The target was a TfoX/Sxy family protein from Bacteroidota, or possibly one domain of it, with the sequence: MSEVHFQNIGRALSDEFDTTAGQMFGKPCFKTPGNKAFAAFFKGEMVFKLGKVEVDQLKDKYAGSVNWDPSGKGRPMKDWIQVPEEFQEDWQDLARNAFAFVANA

The starting design was a 78-residue minibinder with the sequence: SDHFTPEQKELVQEFVERVPSMNSEEKRESLRRLMRRLKRQGISPNAIADYTGEKLVEAIPIDDELLDIIQDVAAELA

Computed backbone of the complex, before any changes:
């Protein structure tokens, strides 16, 4: 199940980078040691903060991916990509990249 | 939502309504005041940030600058 996969990724990141699980916009998320969210679980999929340039490029790689719209009201966030469950084999690497993006900012 | 009194929710809503009229420094200072007030009433800064963020995203476009402000102030007051 995708939620179990999300939780497993969180444990792996916590072991490697001392990240924590938390909440953002009422959604489960992962935060850096600096308290910055970099990935979250939304509607059975994962969302990642990777920056506008990388996000725009990744939308060509992942069919059906979109900028994350946390309210569902047509207000997508430019630096965040939502990646469909069919690409969940890539979620852990995307989460590592999102951690690096946010932690090095 | 679940951890906030009606008065505490009203304070958050008042902040949310003012955000569009504020510059970045005004947002930071207003949020600091809100979080200090609610923290004194026993609510953790991360819980305040999560609830406030939820109300913001429901009401207005939220960008990464505003998200950064929320997370920075929560970390400052933790």
């Amino acid at each position: 199940m995708s939620e179990v996969h999300f939780q497993n990724i969180g444990r792996a990141l916590s072991d490697e980078f001392d990240t924590t699980a938390g909440q953002m916009f009422g959604k489960p998320c992962f935060k850096t040691p600096g308290n910055k969210a970099f990935a979250a679980f939304f509607k059975g999929e994962m969302v990642f903060k990777l920056g506008k340039v990388e996000v725009d490029q990744l939308k060509d790689k992942y069919a059906g991916s979109v900028n994350w719209d946390p309210s569902g009201k047509g207000r997508p966030m430019k630096d965040w990509i939502q990646v469909p469950e069919e690409f969940q084999e890539d979620w852990q690497d995307l989460a590592r990249n999102a951690f690096a993006f946010v932690a090095n900012a | 939502s679940d951890h906030f009194t009606p008065e505490q929710k009203e304070l958050v809503q008042e902040f949310v309504e003012r955000v569009p009229s504020m510059n970045s420094e005004e947002k930071r200072e207003s949020l600091r005041r809100l979080m200090r007030r609610l923290k004194r009433q026993g609510i953790s800064p991360n819980a305040i940030a999560d609830y406030t963020g939820e109300k913001l995203v429901e009401a207005i476009p939220i960008d990464d600058e505003l998200l950064d402000i929320i997370q920075d102030v929560a970390a400052e007051l933790a």

The site comprised target strand residues, including Met24, Lys49 and Trp80, and loops bearing Phe25, Asn35, Lys36 and the stretch from Pro70 to Asp79. The binder met it with helices 3 and 4 and their connecting loop. All structures and binding effects described here were computed, and none was measured experimentally. Each design was built on, and compared with, the best design so far, and its substitutions were kept only if predicted binding improved.

The first design combined Glu58→Leu and Asp64→Arg. Glu58 had hydrogen-bonded through its backbone to target Lys73 and Arg75, while Asp64 formed a salt bridge with target Lys49 and lay against the like-charged Asp79. As far as predicted binding went, the pair was highly detrimental, and no reliable complex emerged. Replacing two acids with a neutral and a basic residue may have suited this lysine-rich surface poorly.

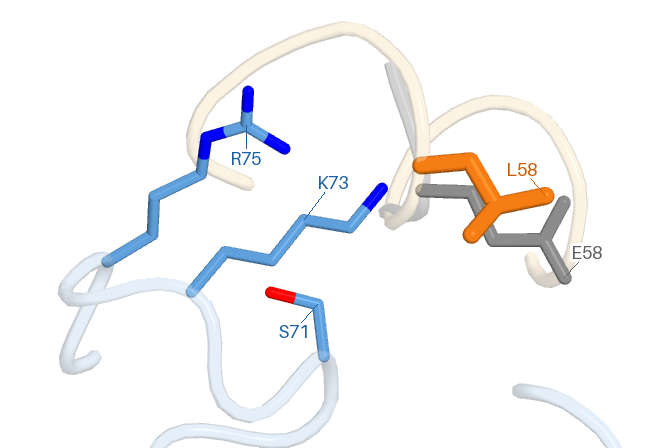
Glu58→Leu, laid onto the earlier pose near target Ser71, Lys73 and Arg75, with the old side chain gray, the new one orange and target residues blue. Only one of the repeated predictions is pictured each time, with dashes for its possible hydrogen bonds; a bond that most other predictions lack is treated as absent in the text.

The second design introduced Leu67→Ile and Asp72→Pro in helix 4. Leu67 had rested on target Met24, Phe25 and Trp80, and Asp72 had paired with target Lys36. Scoring suggested much poorer binding, and the binder could not be placed with confidence. Proline probably disturbed the helix besides removing a salt bridge, and isoleucine, branched near the backbone, may have fitted the hydrophobic patch less well.

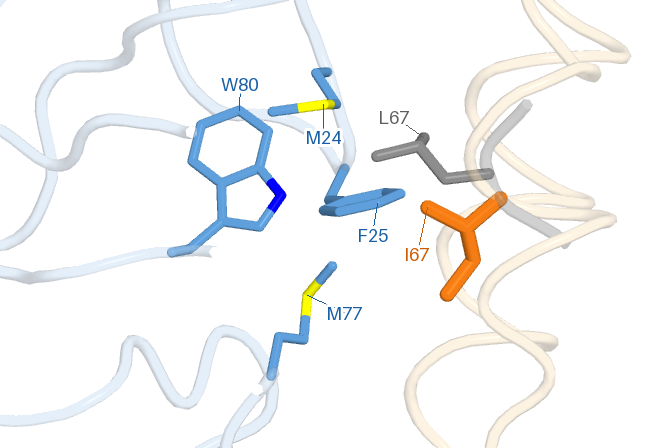
Leu67→Ile with target Met24, Phe25, Met77 and Trp80.

Glu58→Trp, Pro61→Asn and Asp64→Met altered the two acids facing target Lys73 and Lys49, along with a proline lying against target Arg75. The set was a large predicted loss, with no dependable binding geometry. Negative charge had again been removed, although a looser loop could also have contributed.

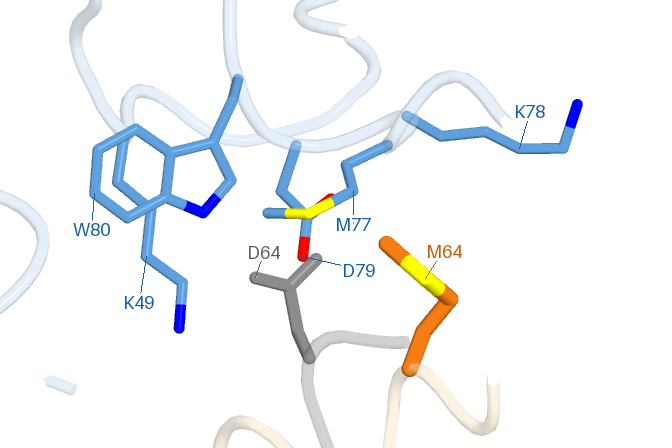
Asp64→Met with target Lys49, Met77, Lys78, Asp79 and Trp80.

Glu54→Ala shortened a side chain lying on target Phe25, and the accompanying Asp63→Pro changed a loop residue with no persistent contact. Against the best design so far, predicted binding was far weaker. Ala54 still touched Phe25, but binder Asp50, Glu58 and Pro61 lost contacts with target Met24, Lys73 and Arg75, respectively. Thinner coverage of the ring or a constrained loop might have been responsible.

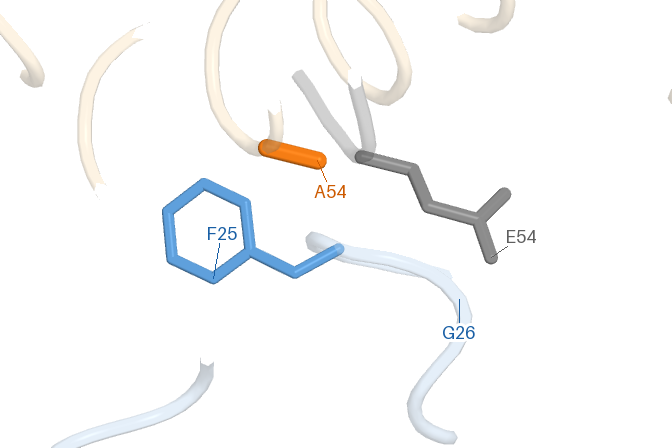
Glu54→Ala with target Phe25 and Gly26.

The fifth design paired Glu54→Gln, over target Phe25, with Ala75→Thr, where alanine had touched target Asn35. For predicted binding, the pair was roughly neutral and was not kept. Gln54 stayed on the ring and Thr75 hydrogen-bonded to Asn35, while binder Asp50 lost its bond to the backbone of target Met24. Glutamine has the reach of glutamate, which may be why it was tolerated.

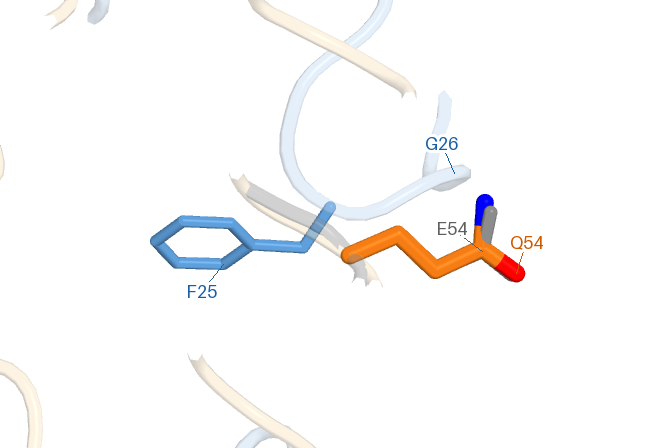
Glu54→Gln with target Phe25 and Gly26.

Asn46→Tyr, Ile60→Tyr and Pro61→Tyr replaced a hydrogen-bond partner of target Asn35 and two loop residues, of which Ile60 grazed target Arg75 and Pro61 lay against it. Scoring suggested essentially unchanged binding, so the starting design stood. Tyr46 leaned on Asn35, Tyr60 reached target Ser71 and Lys73, and Tyr61 found no steady partner. Added packing apparently offset the loss of several hydrogen bonds.

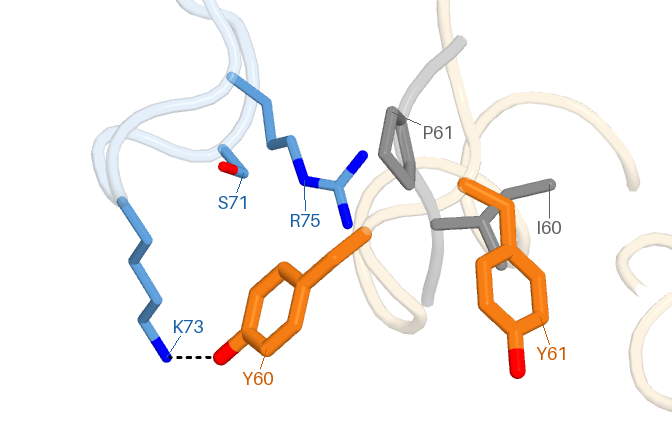
Ile60→Tyr and Pro61→Tyr with target Ser71, Lys73 and Arg75.

Val57→Leu and Gln71→Arg were tried together. Val57 had contacted target Phe25 and Pro70 and bonded through its backbone to Arg75; Gln71 had lain along target Lys36 and bonded to the backbone of Ala37. This was a severe predicted loss, leaving the binder's position unresolved. Leucine may have crowded the site, and arginine would have brought positive charge beside Lys36.

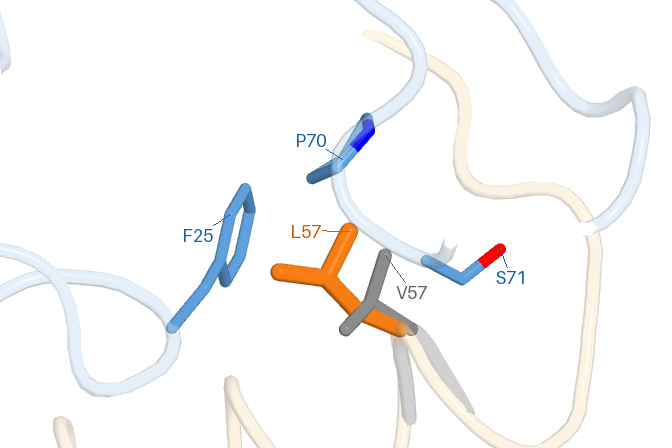
Val57→Leu, superimposed on the earlier pose, with target Phe25, Pro70 and Ser71.

Glu54→Asp, Val57→Ala and Asp72→Gly shortened two side chains covering target Phe25 and removed the partner of target Lys36. Relative to the best design so far, binding was expected to be much weaker, and no credible complex was obtained. Reduced burial of Phe25, the missing salt bridge and glycine's low helix propensity were all plausible causes.

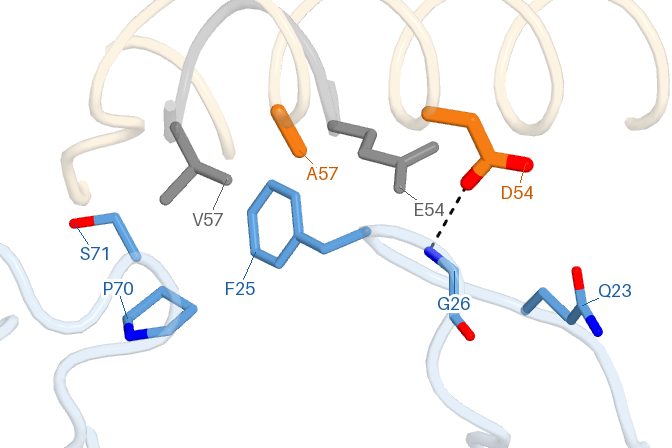
Val57→Ala and Glu54→Asp with target Gln23, Phe25, Gly26, Pro70 and Ser71.

The ninth design carried Ser30→Ala, Glu54→Gln and Ala78→Ser. Of the original residues, only Glu54, on target Phe25, had made steady contact. As far as modelled binding went, the combination was beneficial, and it became the best design so far. Gln54 covered target Phe25 and Gly26, Ser78 hydrogen-bonded to target Asn35, and Ala30 remained outside the interface. Binder Asn46 gained a bond to target Lys31, although backbone bonds to target Met24 and Arg75 were lost. The new polar contacts may have helped, and alanine may have steadied helix 2. Gln54 had already appeared in a neutral design, and no single substitution could be credited.

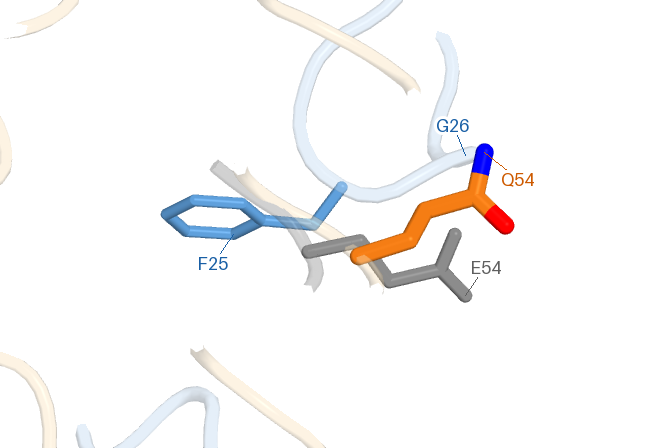
Glu54→Gln with target Phe25 and Gly26.

On this background, Ile62→Phe enlarged a loop residue touching target Phe25, and Asp72→Gln neutralized the partner of target Lys36. Scoring pointed to considerably poorer binding. Phe62 reached both Phe25 and target Met77, but Gln72 made no lasting contact, and binder Pro61 came away from target Lys73 and Arg75. The extra hydrophobic contact seemingly could not compensate for a lost salt bridge and a shifted loop.

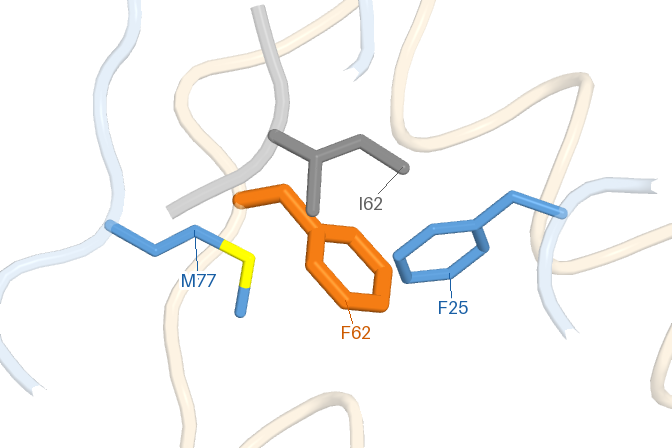
Ile62→Phe with target Phe25 and Met77.

Asp50→Glu, Asp72→Met and Ala75→Asp followed. Asp50 had touched target Gln23 and bonded to the backbone of Phe25 and Gly26, Asp72 had paired with target Lys36, and Ala75 had brushed the same loop. The set was a major predicted loss, and its placement was uncertain. Backbone hydrogen bonds demand precise geometry, so glutamate may have been too long, though the Lys36 salt bridge was also sacrificed.

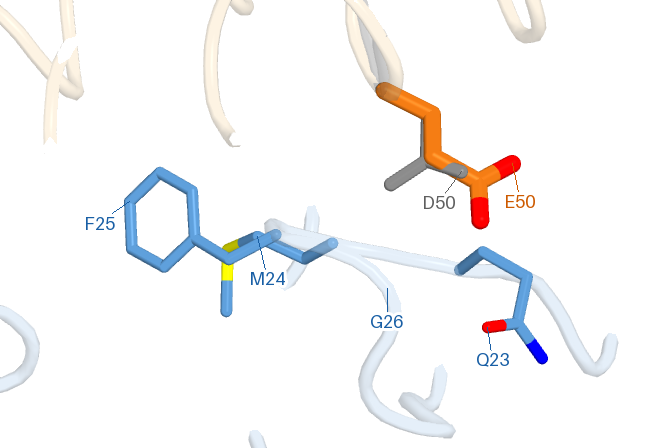
Asp50→Glu, laid onto the earlier pose, with target Gln23, Met24, Phe25 and Gly26.

The twelfth design contained Glu58→Lys, Leu67→Lys and Ala74→Ser. Glu58 and Ala74 had only grazed target Lys73 and Asn35, respectively, whereas Leu67 sat among target Met24, Phe25, Met77 and Trp80. Compared with the best design so far, predicted binding was far weaker, with no well-defined complex. Burying a charge in that hydrophobic patch was probably costly, and both lysines added positive charge near a basic surface.

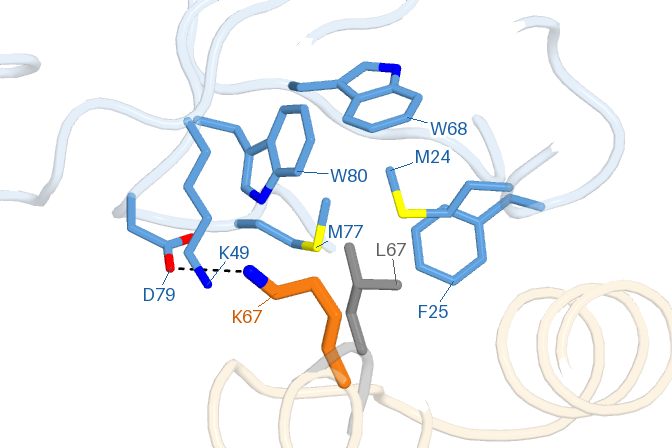
Leu67→Lys with target Met24, Phe25, Lys49, Trp68, Met77, Asp79 and Trp80.

Ile43→Leu and Ile62→Val changed two loop residues, the former without steady contact and the latter lying on target Phe25. For predicted binding, the pair was beneficial, and both were carried forward. Leu43 still had no regular partner, while Val62 gave up Phe25 and hydrogen-bonded through its backbone to target Ser71. The smaller side chain may have let the loop settle closer, but an indirect effect of Leu43 could not be excluded.

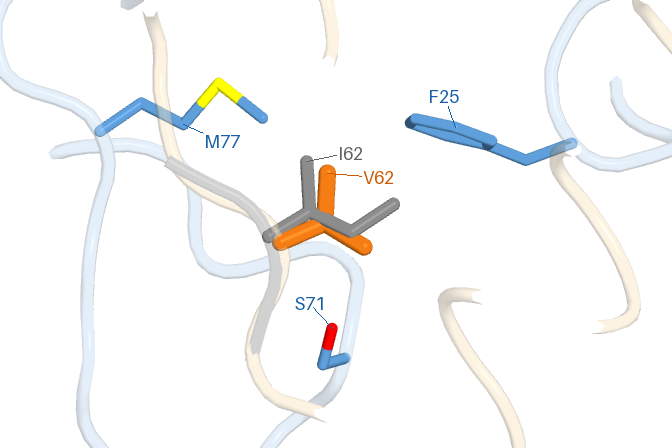
Ile62→Val with target Phe25, Ser71 and Met77.

Asp50→Thr, Glu58→Tyr and Val62→Asn replaced the acid bonded to the backbone of target Phe25 and Gly26, the acid near target Lys73, and the valine bonded to target Ser71. Scoring suggested sharply poorer binding, without a trustworthy arrangement of the chains. Threonine probably could not reproduce the bonds of the aspartate carboxylate, and the binder again lost two negative charges.

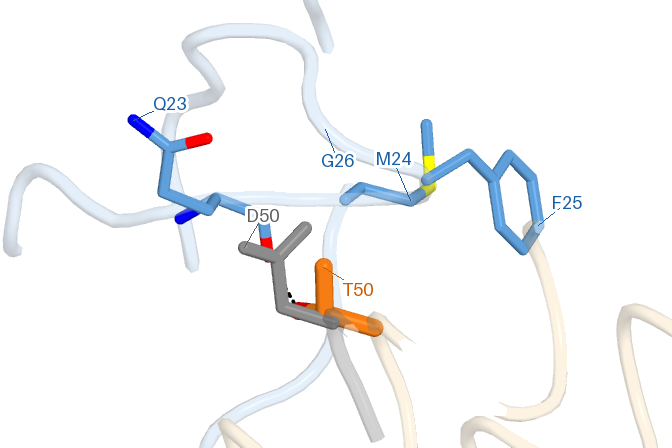
Asp50→Thr with target Gln23, Met24, Phe25 and Gly26.

Glu58→Asp, Pro61→Asp and Leu67→Phe involved a residue grazing target Lys73, the proline on target Lys73 and Arg75, and the leucine in the hydrophobic patch. Together they were a predicted loss. Phe67 retained leucine's partners, and Asp58 made a backbone bond to Lys73. Asp61 bonded to target Ser71 but approached target Asp69, so repulsion may have outweighed the new bonds. Added negative charge was thus no guarantee of improvement.

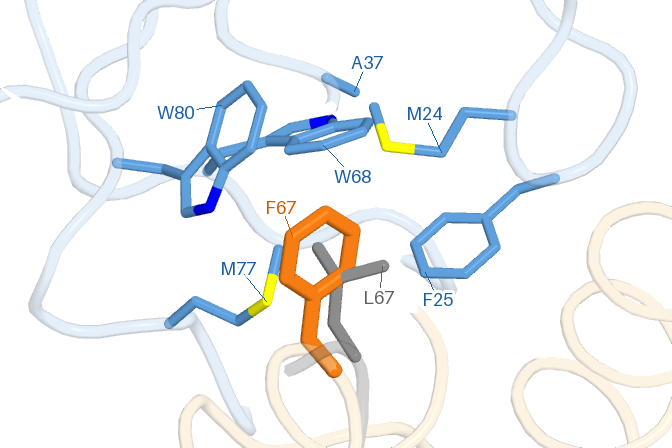
Leu67→Phe with target Met24, Phe25, Ala37, Trp68, Met77 and Trp80.

Pro61→Leu, Ala74→Arg and Ser78→Gln changed the same proline and two neighbors of target Asn35, which Ala74 had brushed and Ser78 had hydrogen-bonded. Against the best design so far, modelled binding was weaker. Leu61 made a backbone bond to target Arg75, and Arg74 bonded to the Asn35 backbone but lay near the like-charged target Lys31. Gln78 merely rested on Asn35, and binder Gln71 lost its hold on target Ala37. Repulsion and the lost bonds probably outweighed the gains.

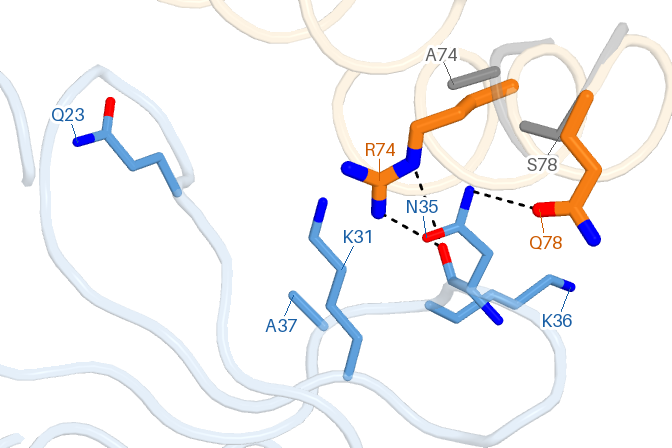
Ala74→Arg and Ser78→Gln with target Gln23, Lys31, Asn35, Lys36 and Ala37.

Ala59→Asp and Ala74→Tyr replaced alanines that had lightly touched target Lys73 and Asn35, respectively, while Ser78→Ala removed the hydroxyl bonded to Asn35. As far as predicted binding went, the set was strongly detrimental. Asp59 remained peripheral, and Tyr74 bonded to target Lys31 and lay against Asn35. Neither Ala78 nor binder Asn46 now hydrogen-bonded to Asn35, suggesting that the bulky ring had intruded on a useful polar network.

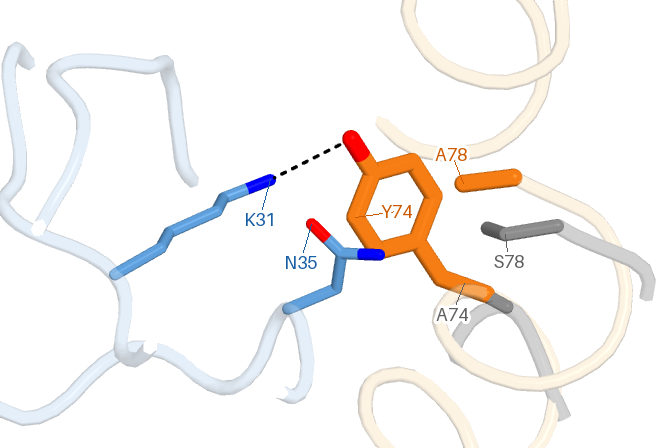
Ala74→Tyr and Ser78→Ala with target Lys31 and Asn35.

The best design overall was the thirteenth, carrying Ser30→Ala, Ile43→Leu, Glu54→Gln, Ile62→Val and Ala78→Ser. It had a confidently modelled interface and was predicted to bind far better than the starting design. Its sequence was: SDHFTPEQKELVQEFVERVPSMNSEEKREALRRLMRRLKRQGLSPNAIADYTGQKLVEAIPVDDELLDIIQDVAAELS

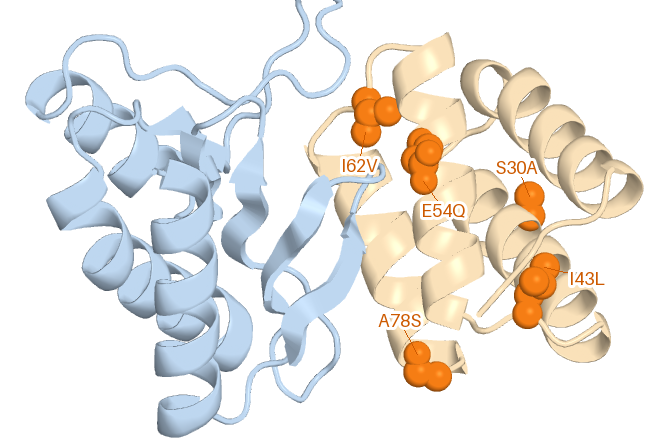
The final complex, with the target pale blue, the binder pale orange and side chains differing from the start as orange spheres.

Because substitutions always came in groups, the preferences at individual positions remained inferences. The predictions favored a hydrophobic center, with binder Leu67 against target Met24, Phe25, Met77 and Trp80, and with Val57 and a side chain of glutamine's length at position 54 covering Phe25. Around it they favored short acids: Asp50 for the backbone of target Phe25 and Gly26, Asp72 for target Lys36 and, in the final model, Asp68 for target Lys49, Asp63 for target Arg75 and Asp64 for the backbone of target Lys78 and Asp79. Neutral polar residues completed the rim, with Asn46 and Ser78 bonding to target Asn35 and Gln71 to the Ala37 backbone. In the connecting loop, Pro61 and a compact Val62 suited the target's Ser71 to Arg75 segment.

The predictions disfavored designs that replaced Asp50, Glu58, Leu67 or Asp72, resized Val57, shortened residue 54 or put bulk at position 74. They also argued against positive charge near the target's lysines and a new acid beside its Asp69.